The binder covers a mostly helical surface of its target, the Prophage protein from Enterobacteriaceae. The binder is a minibinder, a small designed protein of 87 residues with three helices. All the gains, losses and ties in affinity described here are computed estimates, as are the structures; none has been measured.

Target sequence: MPMKFDEILKQRDKYHADNMETMNINDYRAFLETGALIEKDRHGFVRCALSGEMLAVNPEQIDALIEFLKGIRD
Starting binder sequence: SELTDAELIVIVDSWGAHLTERFEKFVKKRSGRAARVARERFKNILRYLEMIKRNISKFTPRRVFILLTQTEKALERIMADAAAIDQ

In silico complex, binder last:
Amino acid sequence: MPMKFDEILKQRDKYHADNMETMNINDYRAFLETGALIEKDRHGFVRCALSGEMLAVNPEQIDALIEFLKGIRD
Amino acid sequence: SELTDAELIVIVDSWGAHLTERFEKFVKKRSGRAARVARERFKNILRYLEMIKRNISKFTPRRVFILLTQTEKALERIMADAAAIDQ
Repeated sequence: MPMKFDEILKQRDKYHADNMETMNINDYRAFLETGALIEKDRHGFVRCALSGEMLAVNPEQIDALIEFLKGIRD
Repeated sequence: SELTDAELIVIVDSWGAHLTERFEKFVKKRSGRAARVARERFKNILRYLEMIKRNISKFTPRRVFILLTQTEKALERIMADAAAIDQ
């Protein structure tokens, strides 16, 4: 039942699944919607999904983060 | 043919077992402090793999492999940081 690791790597190579930079916007939206990049935990804290590090813990901090992101997109 | 959701679940479980084996071999060589920090961070990787499985129907195979690659990079970071603590 378990797949051997070298077989998993061959499957990964088949799909060219290497990084965020080649991700299309539909992939990126799917990751946002599922909490795969940023998640809100059971306490309402916004965290980096992979590391678990907190990014914002209340609405004021969330609003500040939103404004920061708006500022750097240009 | 394309991988099914059931096949992807098996892949995620096998990947997690592999990452766990790598991590346990590494962490038993660390000081108690470095090991404690690394183990807490590794729990987040395991939780992340569970998130992938819960959302498996929302991902294409390519998307699943992108996320698995991120977990490998995260493990490498955990190990590098733990080694730096021990010098």

Three patches of the target matter. The first is nonpolar, with M3, F5 and I8, and the binder's helix 1 lies on it, chiefly through W15. The second mixes charge, polarity and aromatic surface: Q11, R12, Y15, D27 and F31 face the binder's helix 3, where R62 forms a salt bridge with D27, E72 forms one with R12, and F65 packs on Q11, R12 and Y15. The third, around T34, A36, E39, A49, L50 and S51, lies mainly under helix 2, where Y48 sits on A36, A49 and L50.

Each mutant below is compared with the parent sequence, the best design so far. An edit is carried forward only when its mutant is predicted to improve on that parent.

## Mutant 1: W15→L and Y48→K

Prediction for W15→L with Y48→K: a large loss of affinity. In the parent sequence, W15 on helix 1 packs on the target's F5 and I8, while Y48 on helix 2 packs on A36, A49 and L50 and hydrogen-bonds to the backbone of A36. The mutant has no reliably predicted placement on the target, so its new contacts cannot be read. A plausible reason for the loss is that leucine offers less surface than tryptophan and lysine brings charge to a largely nonpolar patch, but the two effects cannot be separated. The parent sequence is unchanged.

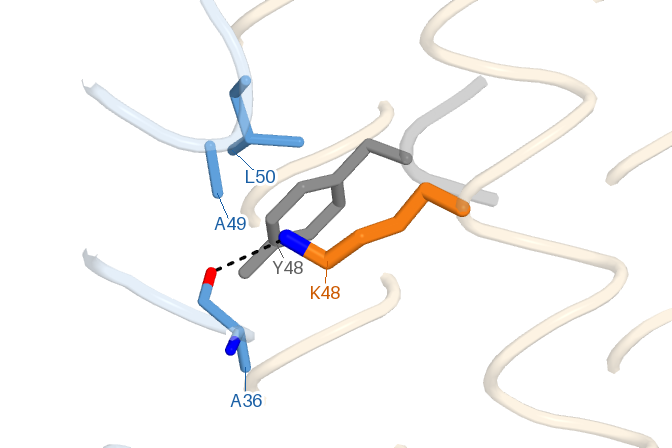
Close-up of Y48→K, with the old side chain in gray, the new one in orange and target residues A36, A49 and L50 in blue. Only one of the repeated predictions is pictured each time, with dashes for its possible hydrogen bonds; the text follows the consensus of the predictions, so the two can differ.

## Mutant 2: R47→K and Q70→M

According to the prediction, the R47→K, Q70→M variant binds the target better than the parent sequence. On helix 2, R47 forms a salt bridge with the target's E39, and K47 does not hold that contact steadily. On helix 3, Q70 makes only slight contact with L50, whereas M70 packs on both L37 and L50. The gain may come from placing a nonpolar side chain against two leucines, though the pair was tested only together. Both edits join the parent sequence.

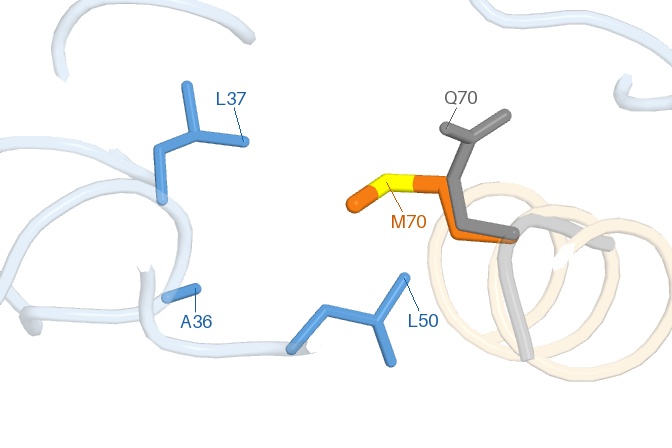
Close-up of Q70→M beside target residues A36, L37 and L50.

## Mutant 3: S1→A and E72→K

The affinity of the S1→A, E72→K variant probably sinks far below that of the parent sequence. S1, in the loop at the start of the chain, only grazes the target's K14. E72 on helix 3 does more, forming a salt bridge with R12. The mutant's placement is too uncertain to show what replaces these contacts. Still, K72 would carry the same positive charge as R12, so the likely inference is that attraction gives way to repulsion. Neither edit is kept.

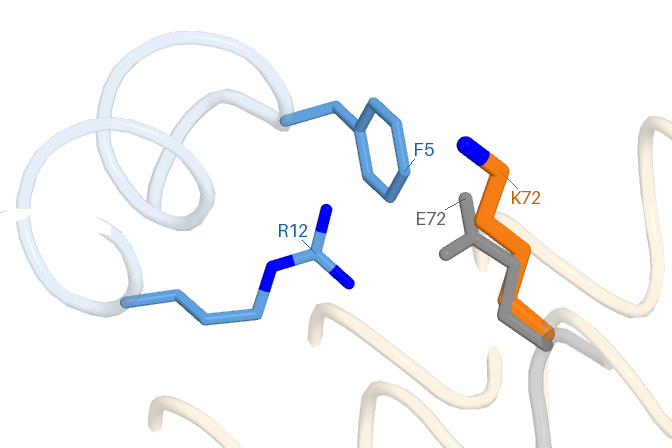
Close-up of E72→K, with the variant laid onto the earlier design's pose, beside target residues F5 and R12.

## Mutant 4: F59→N

The F59→N variant is likely to bind the target about as well as the parent sequence. F59 lies in the loop between helices 2 and 3 and packs on the target's F31 and T34. N59 keeps only a faint touch on F31. Elsewhere, N55 now packs on T34, while M70 loses its contact with L37. The new contact at T34 may partly make up for the lost aromatic surface. With no predicted gain, F59 stays in the parent sequence.

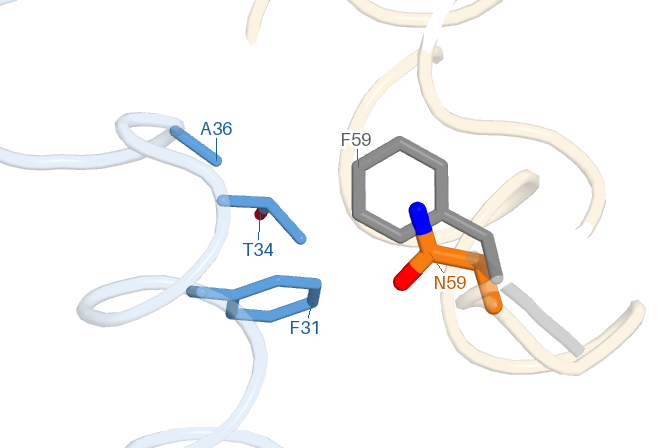
Close-up of F59→N beside target residues F31, T34 and A36.

## Mutant 5: Y48→R

Y48→R was evaluated alone for its effect on binding to the target, and the call is strongly unfavorable. Y48 packs on A36, A49 and L50 and hydrogen-bonds to the backbone of A36. R48 still packs on A49 and L50, and it adds a salt bridge with E39 and hydrogen bonds to the backbone of G35 and A49. It loses A36, however, and A74 on helix 3 loses L50. The contact list alone would not suggest so large a drop; perhaps the charged group is costly to bury beside this nonpolar surface. Y48 remains.

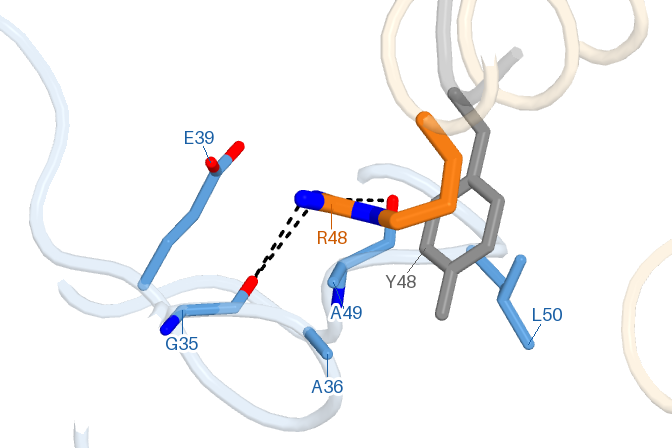
Close-up of Y48→R beside target residues G35, A36, E39, A49 and L50.

## Mutant 6: R62→M and F65→Y

Prediction for R62→M with F65→Y: a large loss of affinity. Both residues sit on helix 3. R62 packs on the target's Y15, hydrogen-bonds to the backbone of T22 and forms a salt bridge with D27; M62 keeps only the packing on Y15. F65 packs on Q11, R12 and Y15, and Y65 no longer reaches R12. Nearby, P61 loses Y15 and T69 loses its hydrogen bond to R12. Methionine has no charge to offer D27, which probably accounts for part of the loss, but the edits were not tested apart. The parent sequence stands.

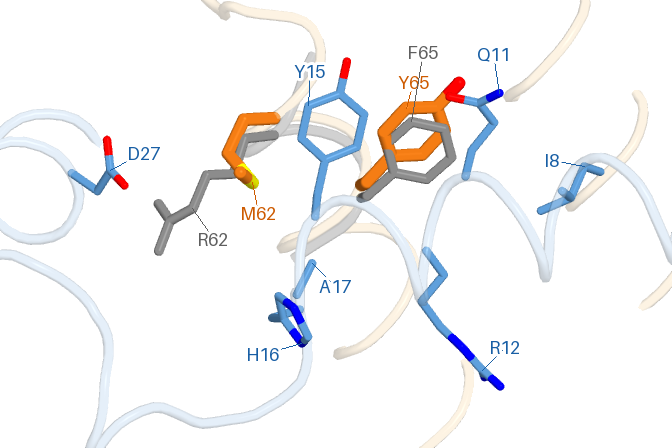
Close-up of R62→M and F65→Y beside target residues I8, Q11, R12, Y15, H16, A17 and D27.

## Mutant 7: F59→L and R62→M

According to the prediction, the F59→L, R62→M variant binds the target worse than the parent sequence. L59 only brushes F31 and T34, where F59 packed on them. M62 again keeps Y15 but gives up the T22 backbone and D27. L3 gains packing on Q11 and N55 gains packing on T34, while T69 loses its hydrogen bond to the backbone of A17 and M70 loses L37. The missing salt bridge is a likely contributor, though F59→L may share the blame. Neither edit is carried forward.

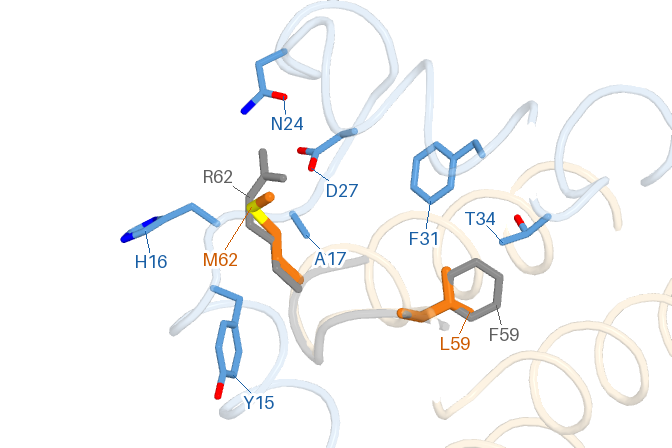
Close-up of F59→L and R62→M beside target residues Y15, H16, A17, N24, D27, F31 and T34.

## Mutant 8: R63→Q and I66→M

The affinity of the R63→Q, I66→M variant probably rises above that of the parent sequence. R63 on helix 3 packs on D27, A30 and F31 and forms a salt bridge with D27. Q63 replaces the salt bridge with a hydrogen bond to D27 and still packs on F31. One turn along, I66 packs on A17 and F31, while M66 packs on A17 and M23. On helix 2, N44 gains hydrogen bonds to the backbone of A49 and L50, and N55 gains packing on T34. R62 still pairs with D27, which may be why a second positive charge there can be spared. Both edits enter the parent sequence, with their separate shares unknown.

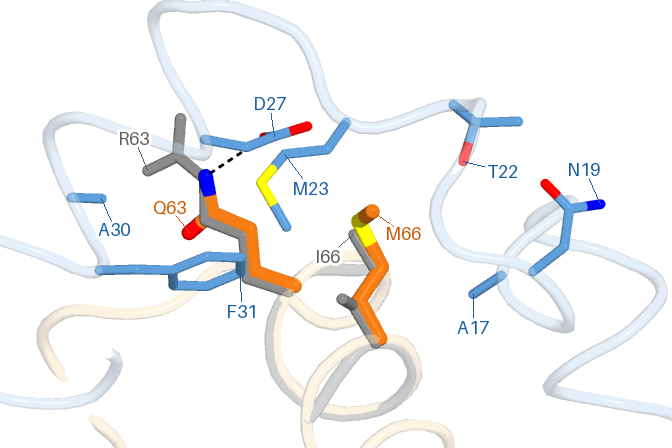
Close-up of R63→Q and I66→M beside target residues A17, N19, T22, M23, D27, A30 and F31.

## Mutant 9: H18→F and F65→E

The H18→F, F65→E variant is likely to bind the target far less avidly than the parent sequence. H18 on helix 1 packs on the target's F5, and F65 on helix 3 packs on Q11, R12 and Y15. Neither replacement holds a steady contact, and the whole binder shifts in its predicted pose. S14 loses its hydrogen bond to the backbone of M3, N55 loses T34 and P61 loses Y15; N44 gains packing on S51. Glutamate lacks the aromatic surface that F65 lays on Y15, a probable part of the cost, but the shift blurs the role of each edit. Both are dropped.

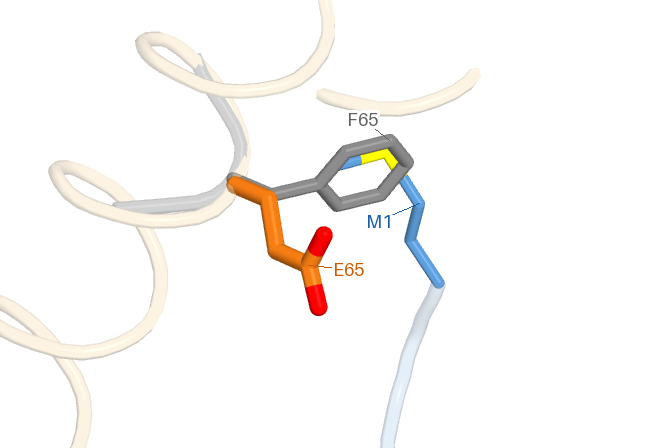
Close-up of F65→E, with the old binder laid onto the new pose, beside target residue M1.

## Mutant 10: N55→E and F65→V

N55→E with F65→V was evaluated for its effect on binding to the target, and the call is unfavorable. N55 on helix 2 packs on T34, and E55 finds no steady contact. V65 keeps Q11, R12 and Y15 and even adds A17. Elsewhere, T69 loses its hydrogen bond to R12 and M70 loses M20, while N44 gains packing on S51. Valine is smaller than phenylalanine and not aromatic, so it may cover this patch less well even while touching the same residues. The parent sequence keeps N55 and F65.

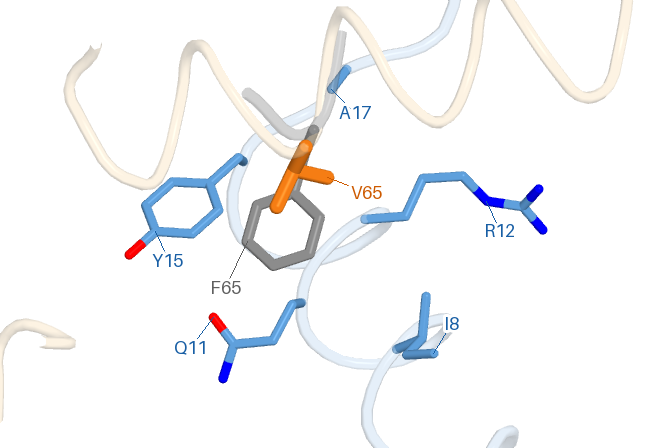
Close-up of F65→V beside target residues I8, Q11, R12, Y15 and A17.

## Mutant 11: V10→I and F65→V

Prediction for V10→I with F65→V: a loss of affinity. V10 on helix 1 lightly touches M1, P2 and M3, and I10 touches only M1. V65 keeps all three of F65's partners. The clearer losses lie elsewhere: S14 gives up its hydrogen bond to the backbone of M3, N55 gives up T34 and P61 gives up Y15. The smaller side chain at position 65 may again be a factor, but this pair does not isolate it. Neither edit is retained.

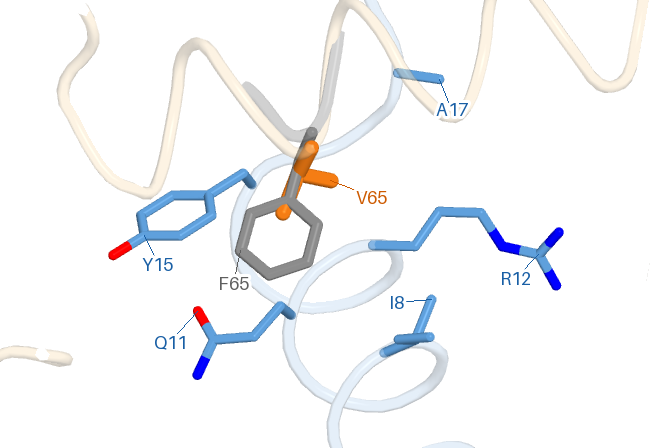
Close-up of F65→V beside target residues I8, Q11, R12, Y15 and A17.

## Mutant 12: R62→Q and F65→I

According to the prediction, the R62→Q, F65→I variant binds the target far worse than the parent sequence. Q62 still packs on Y15 but loses the T22 backbone and D27. I65 keeps only Q11, leaving R12 and Y15. S14 loses the M3 backbone and P61 loses Y15, while T69 exchanges its hydrogen bond to R12 for packing on the same residue. Glutamine is polar but uncharged, so it cannot replace the salt bridge with D27, a likely reason for some of the drop. The parent sequence is unchanged.

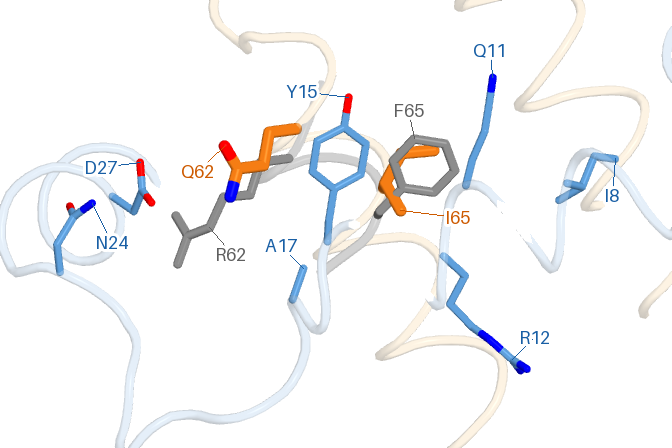
Close-up of R62→Q and F65→I beside target residues I8, Q11, R12, Y15, A17, N24 and D27.

## Mutant 13: L67→E and T69→S

The affinity of the L67→E, T69→S variant probably sinks far below that of the parent sequence. On helix 3, L67 packs on the target's F31 and A36. T69 hydrogen-bonds to R12 and to the backbone of A17, and packs on D18. No dependable placement is predicted for the mutant, so the fate of these contacts is unknown. Serine keeps threonine's hydroxyl, whereas glutamate puts a charge against nonpolar F31 and A36, so L67→E is the more likely culprit, though this remains an inference. Both edits are set aside.

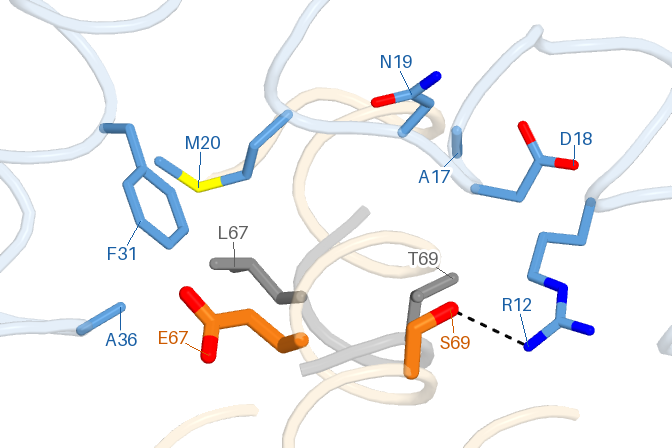
Close-up of L67→E and T69→S beside target residues R12, A17, D18, N19, M20, F31 and A36.

## Mutant 14: N55→Q and R62→M

The N55→Q, R62→M variant is likely to bind the target less avidly than the parent sequence. Q55 keeps its packing on T34 and adds a hydrogen bond to that residue's backbone. M62 packs only on A17, losing Y15, the T22 backbone and D27. L3 gains contacts with Y15 and F59 gains A36, but N44 loses its hydrogen bonds to the backbone of A49 and L50, and Y48 loses A36. Since Q55 gains locally, the lost charge at position 62 is the likelier cause. N55 and R62 stay.

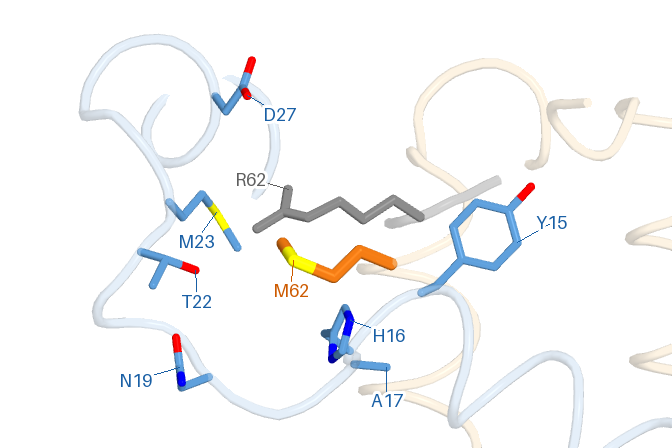
Close-up of R62→M beside target residues Y15, H16, A17, N19, T22, M23 and D27.

## Mutant 15: A74→K

A74→K was evaluated alone for its effect on binding to the target, and the call is neutral. A74, near the end of helix 3, packs on L50. K74 keeps that contact and adds S51. N44 trades its hydrogen bonds to the backbone of A49 and L50 for one to the backbone of S51, along with packing on S51. These changes may roughly cancel. A74 stays in the parent sequence.

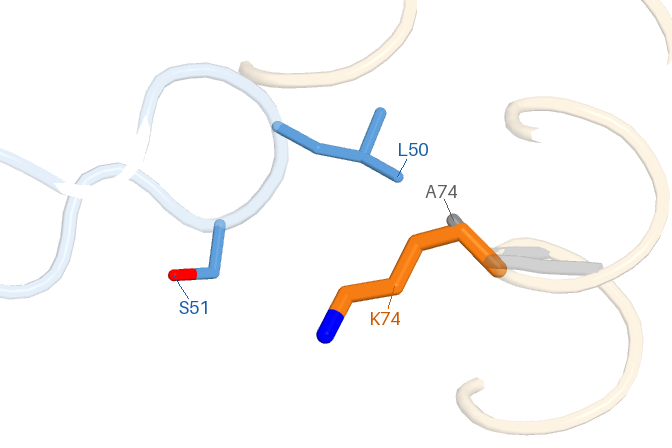
Close-up of A74→K beside target residues L50 and S51.

## Mutant 16: Y48→M

Prediction for Y48→M: a gain of affinity. M48 gives up the tyrosine's hydrogen bond to the backbone of A36 and its packing on A49, but still packs on A36 and L50. Around it, K47 now forms a salt bridge with E39, and N44 packs on L50 and hydrogen-bonds to the backbone of S51 in place of A49 and L50. K58 loses T34. An uncharged, nonpolar side chain appears to suit A36 and L50, and the neighboring salt bridge may help. This single edit joins the parent sequence.

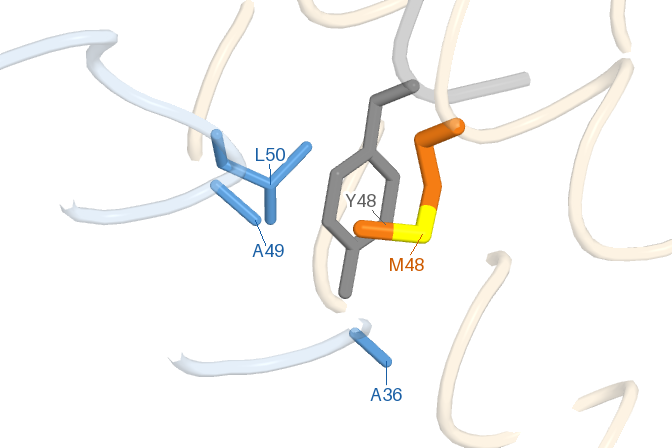
Close-up of Y48→M beside target residues A36, A49 and L50.

## Mutant 17: H18→Y and M48→L

According to the prediction, the H18→Y, M48→L variant binds the target worse than the parent sequence. Y18 still packs on F5, and L48 still packs on A36 and L50. M51 and K58 both gain T34, while S14 loses its hydrogen bond to the backbone of M3 and T69 loses R12 and M20. The contacts at the edited positions do not explain the result, and neither edit can be singled out. The parent sequence keeps H18 and M48.

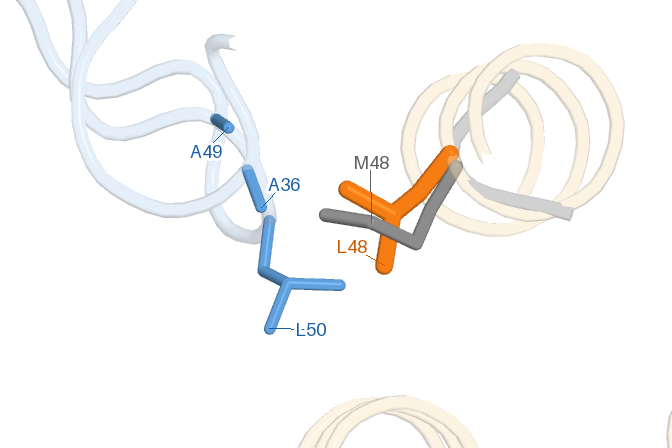
Close-up of M48→L beside target residues A36, A49 and L50.

## What this target wants from a binder

The best design is therefore mutant 16, which differs from the start by R47→K, Y48→M, R63→Q, I66→M and Q70→M. It is predicted to bind far better than the starting design.

Final binder sequence: SELTDAELIVIVDSWGAHLTERFEKFVKKRSGRAARVARERFKNILKMLEMIKRNISKFTPRQVFMLLTMTEKALERIMADAAAIDQ

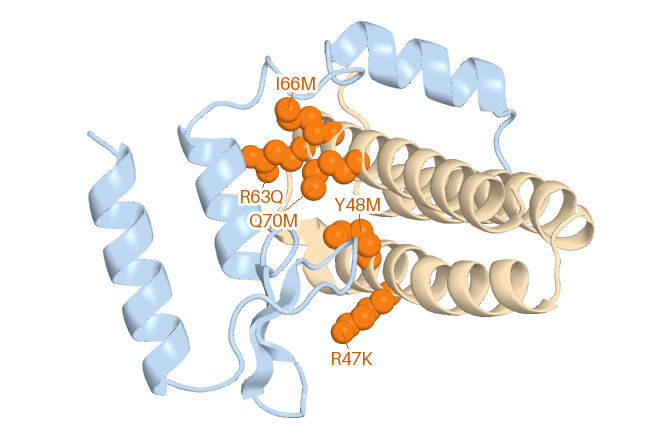
The whole final complex, with the target in pale blue, the binder in pale orange and the side chains that differ from the start as orange spheres.

The predictions favor a binder that matches each patch in kind. Against A36 and L50, position 48 wants an uncharged, nonpolar side chain: methionine improves on tyrosine, arginine alone is very costly, and lysine fails in a pair. Leucine also falls short, but only alongside H18→Y. Methionines at 66 and 70 suit the nonpolar surface around A17, M20, M23 and L50, although each arrived with a partner.

Helix 3 also needs well-placed charge. R62 should stay arginine to pair with D27; methionine and glutamine there always accompany a loss, though never as lone edits. E72 should stay negative opposite R12, a lesson that rests on one paired test. At 63, glutamine serves well while R62 remains.

Position 65 favors phenylalanine against Q11, R12 and Y15. Tyrosine, glutamate, valine and isoleucine all appear in weaker mutants, always with a second edit. W15 and L67 are best left as large nonpolar residues over F5 and I8 and over F31, again on paired evidence. Positions 59 and 74 are more forgiving, since F59→N and A74→K each leave predicted affinity about level.

Above all, the predictions advise against placing charge on the nonpolar patches, or removing it where D27 and R12 wait for a partner.